User: The target is DNA protection during starvation protein.

Target sequence: MVRKSREIVDLDVDELIDDLNKALADEWLAFYQYWVGAKVIEGPMRVIVEPELKEHAEEELEHAEKLADRISQLGGDPLLEPSKWFEETNCGYSAPEDSHVRPILEQNIEGERCAIDTYKELIDKVKGKDEVTRALLLDILKDELEHEEELADFKDDMNMMGYTHGNK

Starting nanobody sequence: QVQLQESGGGLVQPGGSLRLSCAASGSDSVLNLMGWYRQAPGKQRELVAAITYSGKTIYADSVKGRFTISRDNAKNTVYLQMNSLKPEDTAVYYCTAYTEPIDEEYWGQGTQVTVSS

This is the structural model for those sequences.
């Protein structure tokens, strides 16, 4: 039986489910990248950066839950196999081979910037055609913008390398 | 060679307040992170709070809402306002500072805080 949730969507629902599953793959890989980054991070700045990475990981898992629930509501299946995450991802995955705070921040900033572009594009695609999905994606985009800002602020703090005037 | 000098410790009754100060001297570099750790007798040293040069903060869960960290970048001084003090807060409090360019972490000598009726 076709459910009402599909009937009120004014675009190809199977294509939308594919797009949401690609975003779901991005979220799972971002969750793991943040989670494992927090586990391996080193250096004195880790005391303030590590908790932020853990919080971001938890929020990425919340995003994955919201996307999976929407996919199911539209009559689709969320990606059933973790191996499909790597095939479907828009943004990829960057292992923290260098555990220093700086490369870890840089990798996650790159991931957030890709996620922001991806969600903006999908929001534009569904605008005026599936406002329920658009509202969900706007909530996620807001979080990703905050994530990118928080990471960039830490990187800026690390890049403060000059001497203050009068510090002679 | 950065040197850290703590002040403001002492004896206070439960529910009371103290304000710790830590002045850094001898630094030619920006202090990217400053903070406070504490160590109670027989326990491991633990983070209390830290603050970056730009003012981002982190607090241990046990002190959130009661303690406030701040810094004066012109004076290279970090402060810890400790309100609603509890016997569990009794410890030696150590000031720390970190500078990224030379990747060095500095520690003060510590100041005793005792919360007792």
């Amino acid at each position: 039986m076709v459910r009402k949730s599909r009937e009120i969507v004014d675009l190809d629902v199977d294509e939308l489910i594919d797009d949401l599953n690609k975003a779901l793959a991005d979220e799972w890989l971002a969750f793991y990248q943040y989670w494992v980054g927090a586990k391996v991070i080193e250096g004195p700045m880790r005391v303030i950066v590590e908790p932020e990475l853990k919080e971001h990981a938890e929020e990425e898992l919340e995003h994955a839950e919201k996307l999976a629930d929407r996919i199911s509501q539209l009559g689709g299946d969320p990606l059933l196999e973790p191996s499909k995450w790597f095939e479907e991802t828009n943004c990829g995955y960057s292992a923290p081979e260098d555990s220093h705070v700086r490369p870890i921040l840089e990798q996650n900033i790159e991931g957030e910037r890709c996620a922001i572009d991806t969600y903006k594009e999908l929001i534009d695609k569904v605008k005026g055609k599936d406002e329920v999905t658009r509202a969900l994606l706007l909530d996620i985009l807001k979080d990703e913008l905050e994530h990118e800002e928080e990471l960039a602020d830490f990187k800026d703090d690390m890049n403060m390398m000059g001497y203050t005037h009068g510090n002679k | 060679q950065v040197q850290l000098q703590e002040s403001g410790g002492g004896l206070v009754q439960p529910g009371g307040s103290l304000r710790l100060s830590c002045a850094a001297s001898g630094s030619d570099s920006v202090l990217n992170l400053m903070g406070w750790y504490r160590q109670a007798p027989g326990k491991q040293r633990e983070l209390v709070a830290a603050i970056t040069y730009s003012g981002k903060t982190i607090y241990a869960d046990s002190v959130k809402g009661r303690f406030t960290i701040s810094r004066d970048n012109a004076k290279n001084t970090v402060y810890l306002q400790m309100n609603s003090l509890k016997p569990e807060d009794t410890a030696v409090y150590y000031c720390t500072a970190y500078t990224e360019p030379i990747d060095e972490e500095y520690w003060g000598q510590g100041t005793q805080v005792t919360v007792s009726s």

Expert: All structures and binding outcomes discussed here are computed predictions, not measurements.

User: In the first round, are the binder substitutions S29L and D103I harmful or helpful to the complex?

Expert: Harmful, by prediction, so the starting design stays the reference. Binder S29 in CDR1 has no steady contact, and D103 in CDR3 only grazes target P44. The variant has no reliable pose, and these sparse contacts don't explain the loss.

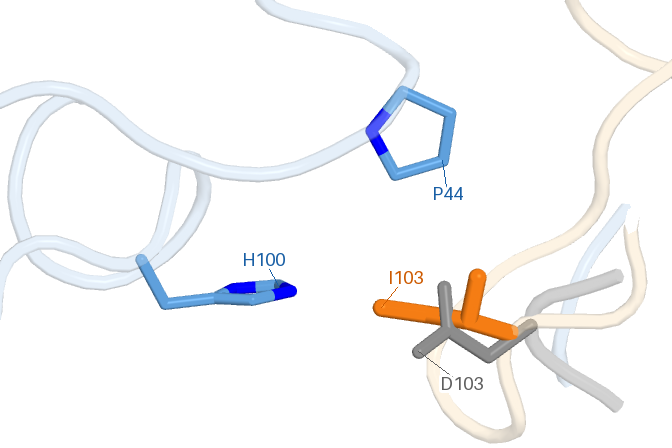
D103I near target P44 and H100, with the old side chain gray, the new one orange and target residues blue. In every panel, a dashed line is a polar contact in that particular model; some don't hold up in repeat predictions, and the text doesn't count them.

User: What's K56N likely to do to binding?

Expert: Likely diminish it greatly. Binder K56 in CDR2 lies against target D153 and F154. The variant's placement is uncertain, but short, polar asparagine may lack the nonpolar surface that lysine offers them.

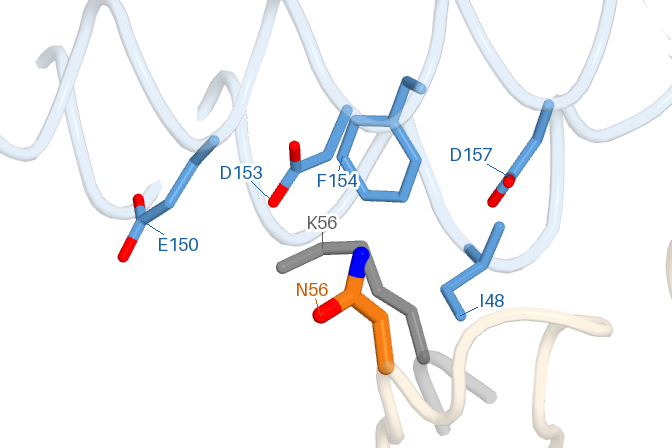
K56N beside target D153, F154 and D157.

User: True or false: the variant with V30I and S54K binds less tightly than the reference.

Expert: True, it is predicted to bind far less tightly. Binder V30 touches target M160, while binder S54 hydrogen-bonds to target D157 through backbone and side chain. No dependable pose emerges. Lysine may crowd that site, though neither substitution is isolated.

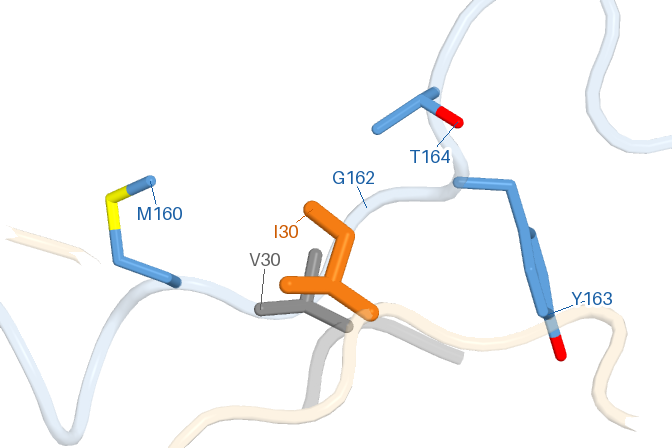
V30I overlaid on the reference pose, near target M160, G162 and Y163.

User: Do D28N and Y53D help or harm the complex?

Expert: They harm it badly in the predictions. Binder D28 has no stable partner, but Y53 rests on target M160. The new contacts are uncertain; aspartate plausibly gives up aromatic packing and adds an unwelcome charge near target D157.

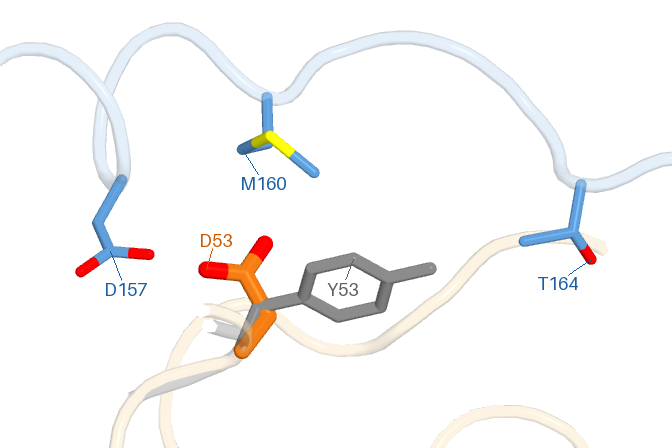
Y53D overlaid on the reference pose, near target D157, M160 and T164.

User: What are T52V and S54P likely to do?

Expert: Likely weaken binding sharply. Binder T52 meets target I48, and both original residues hydrogen-bond to target D157. The variant cannot be placed reliably, but valine lacks a hydroxyl and proline cannot donate a hydrogen bond, which probably disrupts that network.

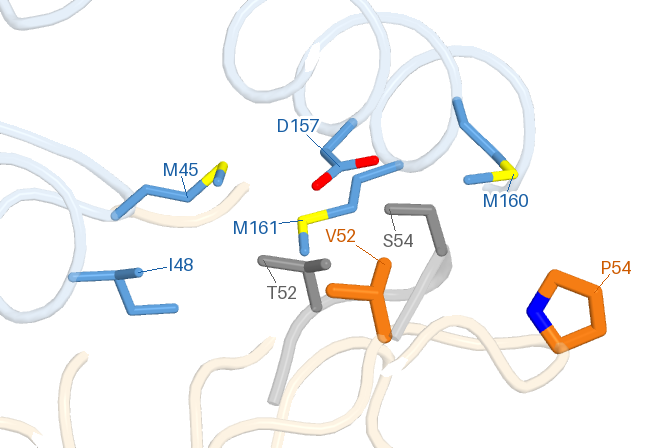
T52V and S54P among target M45, I48 and D157.

User: True or false: S54N alone loosens binding.

Expert: True, and the predicted loss is large. Binder S54's bonds to target D157 give way to an uncertain pose. Asparagine can also hydrogen-bond, so its extra size may be the problem.

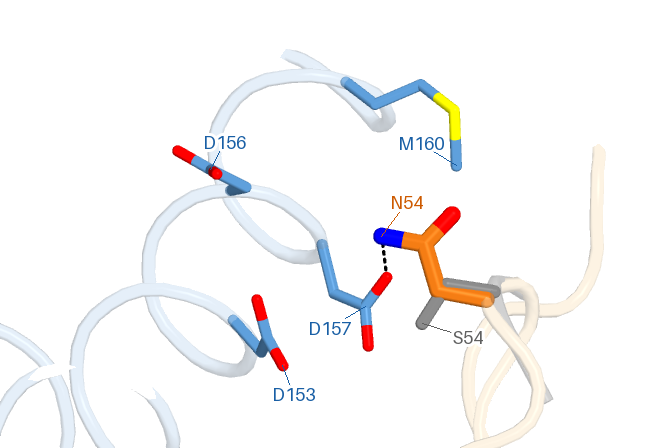
S54N near target D153, D156 and D157.

User: Is T52V by itself harmful or helpful?

Expert: Very harmful, as modelled, leaving no trustworthy pose. Valine resembles binder T52 in shape and could still meet target I48, so the missing hydrogen bond to target D157 is the likely cost.

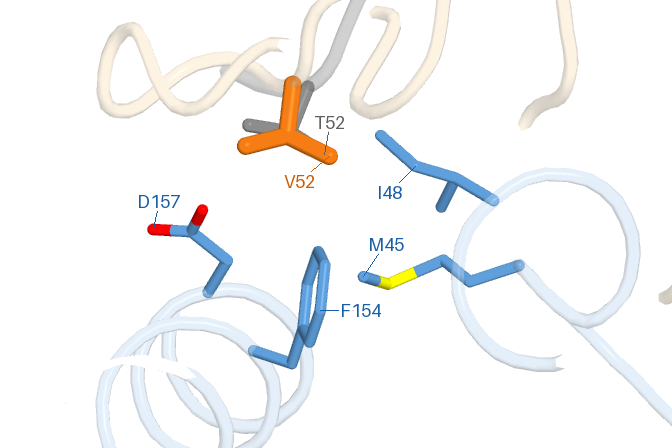
T52V beside target I48, F154 and D157.

User: What should I expect from D28W with E105Y?

Expert: Weaker predicted binding. Binder D28 makes no lasting contact, while E105 leans on target P44. Where the new aromatic rings settle is unclear, so the cause stays open.

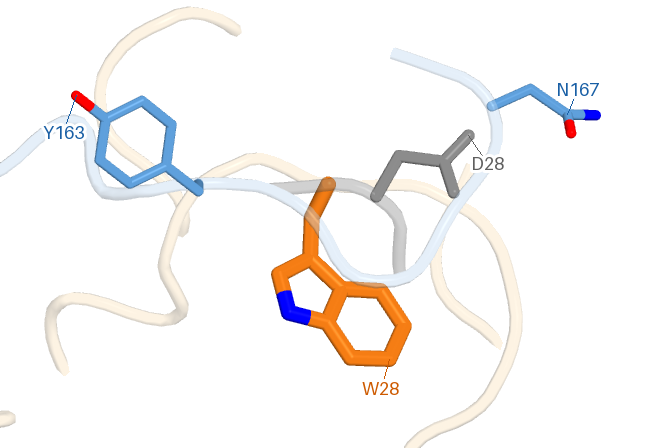
D28W near target Y163 and N167.

User: True or false: V30I with I58Y binds less tightly than the reference.

Expert: True, far less tightly by prediction, so the starting design remains the reference. Binder V30 contacts target M160, and binder I58 contacts target I48 and P51. Tyrosine may be too bulky there, but the paired change and an unresolved pose leave that tentative.

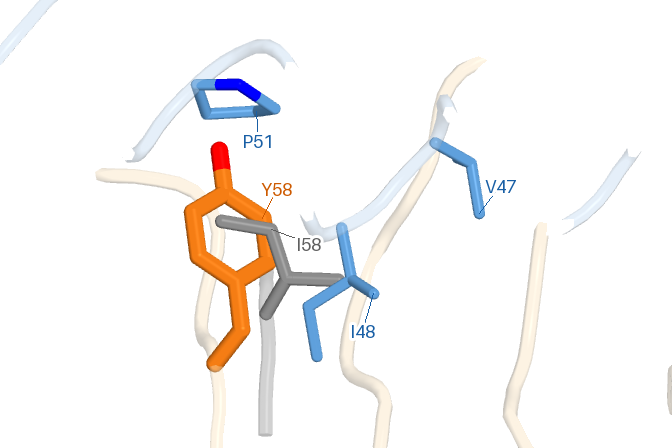
I58Y beside target V47, I48 and P51.

User: Is P101L harmful or helpful to the complex?

Expert: Helpful, by prediction, and this variant becomes the reference. Binder L101 in CDR3 touches target M161, as proline does. Binder E100 now reaches that methionine too, and binder V30 gains a backbone hydrogen bond with target G162. Flexible, hydrophobic leucine may let the loops settle closer.

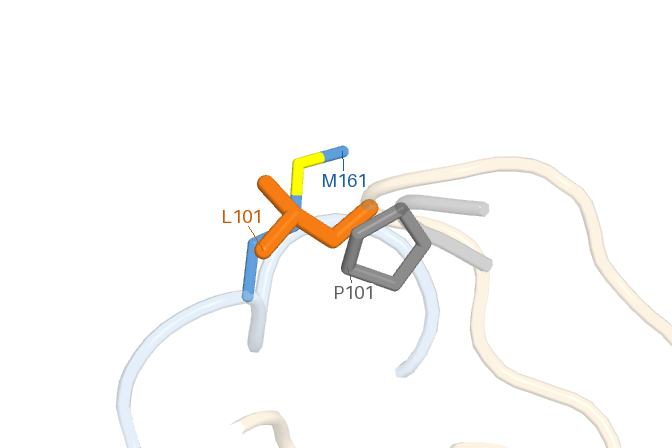
P101L beside target M161.

User: What are S29T and T52S likely to do to binding?

Expert: Likely reduce it greatly, so neither is kept. Binder S29 only brushes target M161 through T164, whereas binder T52 touches target I48 and bonds to D157. No clear pose emerges. Serine keeps the hydroxyl, suggesting that threonine's methyl also matters, though S29T may contribute.

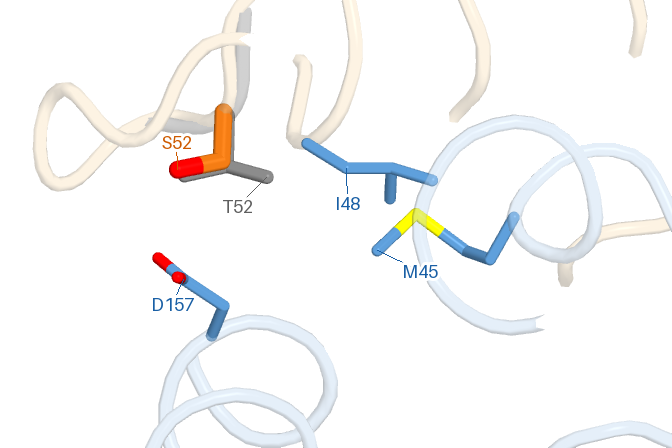
T52S overlaid on the reference pose, near target M45, I48 and D157.

User: True or false: S29L with V30I loosens binding.

Expert: False; predicted binding is tighter, and both join the reference. Binder L29 rests against target Y163, which serine only skims. Binder I30 keeps target M160 and the G162 backbone bond, trading T164 contact for M161 and Y163. Binder D28 gains hydrogen bonds to target T164. The larger hydrophobic pair seems to secure CDR1 along this target loop.

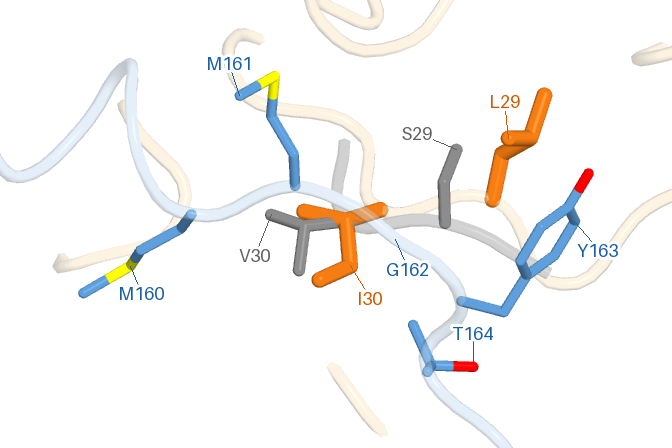
S29L and V30I along target M160 through T164.

User: Does E100L help or harm the complex?

Expert: Neither; it is predicted to be roughly neutral and is not kept. Binder L100 loses glutamate's salt bridge to target R102 but still touches M158 and M161, while binder L47 gains contact with target V47. Either the bridge adds little or nonpolar contact compensates.

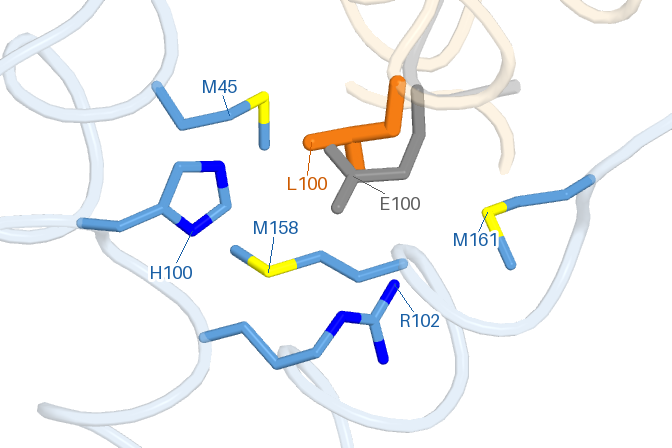
E100L among target R102, M158 and M161.

User: What are D28H and S54A likely to do?

Expert: Likely little to binding, so the reference stands. Binder H28 keeps the backbone bonds with target T164 and exchanges Y163 contact for G166 and N167. Binder A54 loses the hydroxyl bond but touches target D157 and retains its backbone bond there. Binder K56 loses its packing and salt bridge with target D153. Smallness may matter more than the hydroxyl at binder position 54.

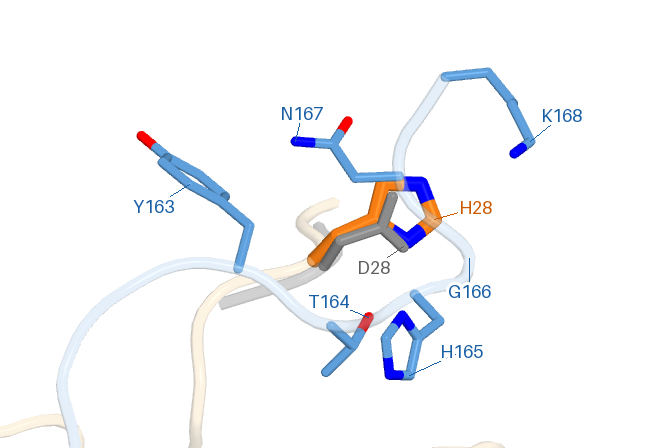
D28H near target Y163, T164, G166 and N167.

User: True or false: L29I with I58A binds less tightly than the reference.

Expert: False; it is predicted to bind more tightly and becomes the reference. Binder I29 still meets target Y163. Binder A58 keeps target I48 but releases P51, and binder framework residue L47 gains target V47. Alanine may allow a closer approach, though neither substitution can take sole credit.

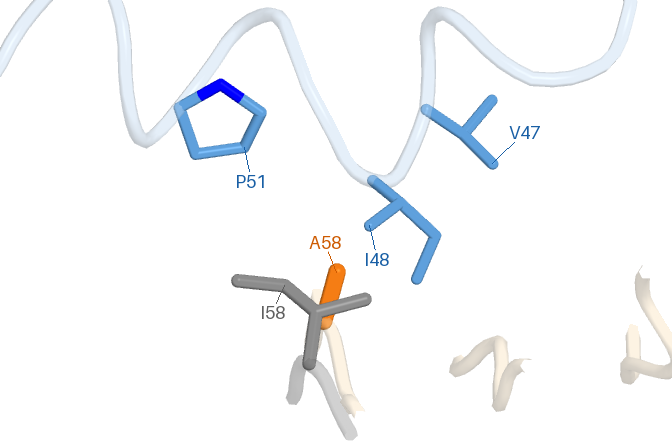
I58A beside target V47, I48 and P51.

User: Are I29L and L101P harmful or helpful?

Expert: Very harmful in the predictions, so both are dropped. Binder L29 keeps target Y163, but binder P101 reaches only target M161, losing leucine's contacts with G162 and Y163. Binder I30 also loses target Y163, and binder E100 loses target M161. Proline is the likelier cause, given the earlier result for P101L alone.

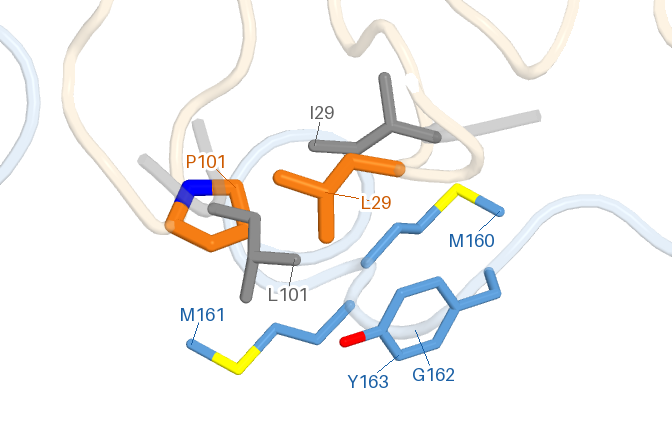
I29L and L101P near target M161, G162 and Y163.

User: What's K56F likely to do to binding?

Expert: Likely nothing much, and lysine stays. Binder F56 covers target D153 and F154, as K56 does. Taken with K56N, this suggests that reach and nonpolar surface count for more than charge.

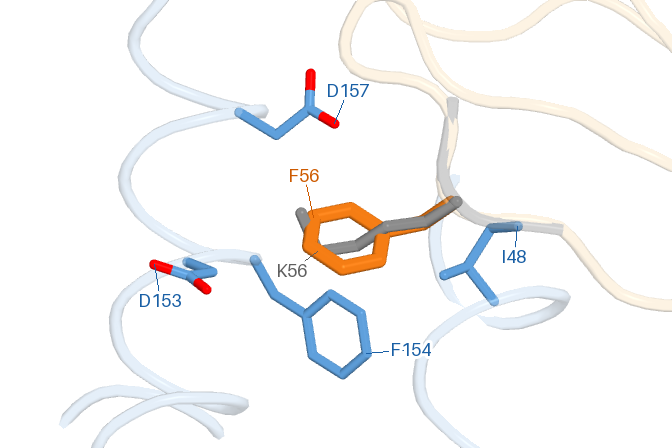
K56F beside target D153 and F154.

User: Which design comes out best overall?

Expert: The one carrying S29I, V30I, I58A and P101L. It has a confidently modelled interface and is predicted to bind far better than the start.

Final sequence: QVQLQESGGGLVQPGGSLRLSCAASGSDIILNLMGWYRQAPGKQRELVAAITYSGKTAYADSVKGRFTISRDNAKNTVYLQMNSLKPEDTAVYYCTAYTELIDEEYWGQGTQVTVSS

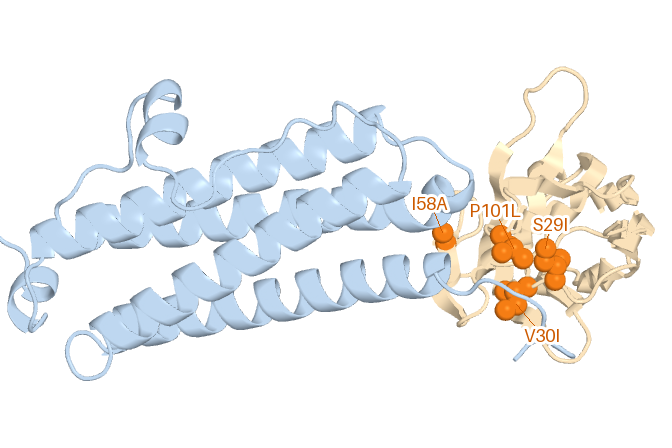
The final complex, with the target pale blue, the binder pale orange and side chains changed from the start as orange spheres.

User: What does this target want from a binder?

Expert: The predictions favor hydrophobic side chains along the target's M160 to T164 loop: isoleucine or leucine at binder position 29, isoleucine at 30 and leucine at 101, with Y53 retained and backbone hydrogen bonds from 28 and 30. Binder N32 bonds to the target backbone, and binder L33 and Y98 cover target M45, though these three go unvaried.

Around target D157, they favor threonine at binder position 52, a small serine or alanine at 54, and a long or aromatic side chain at 56. Alanine appears to suit binder position 58, and 100 accepts glutamate or leucine.

They disfavor T52V, S54N, K56N and proline at binder position 101. T52S, Y53D, S54K, S54P and I58Y also look worth avoiding, although each appears only alongside another substitution.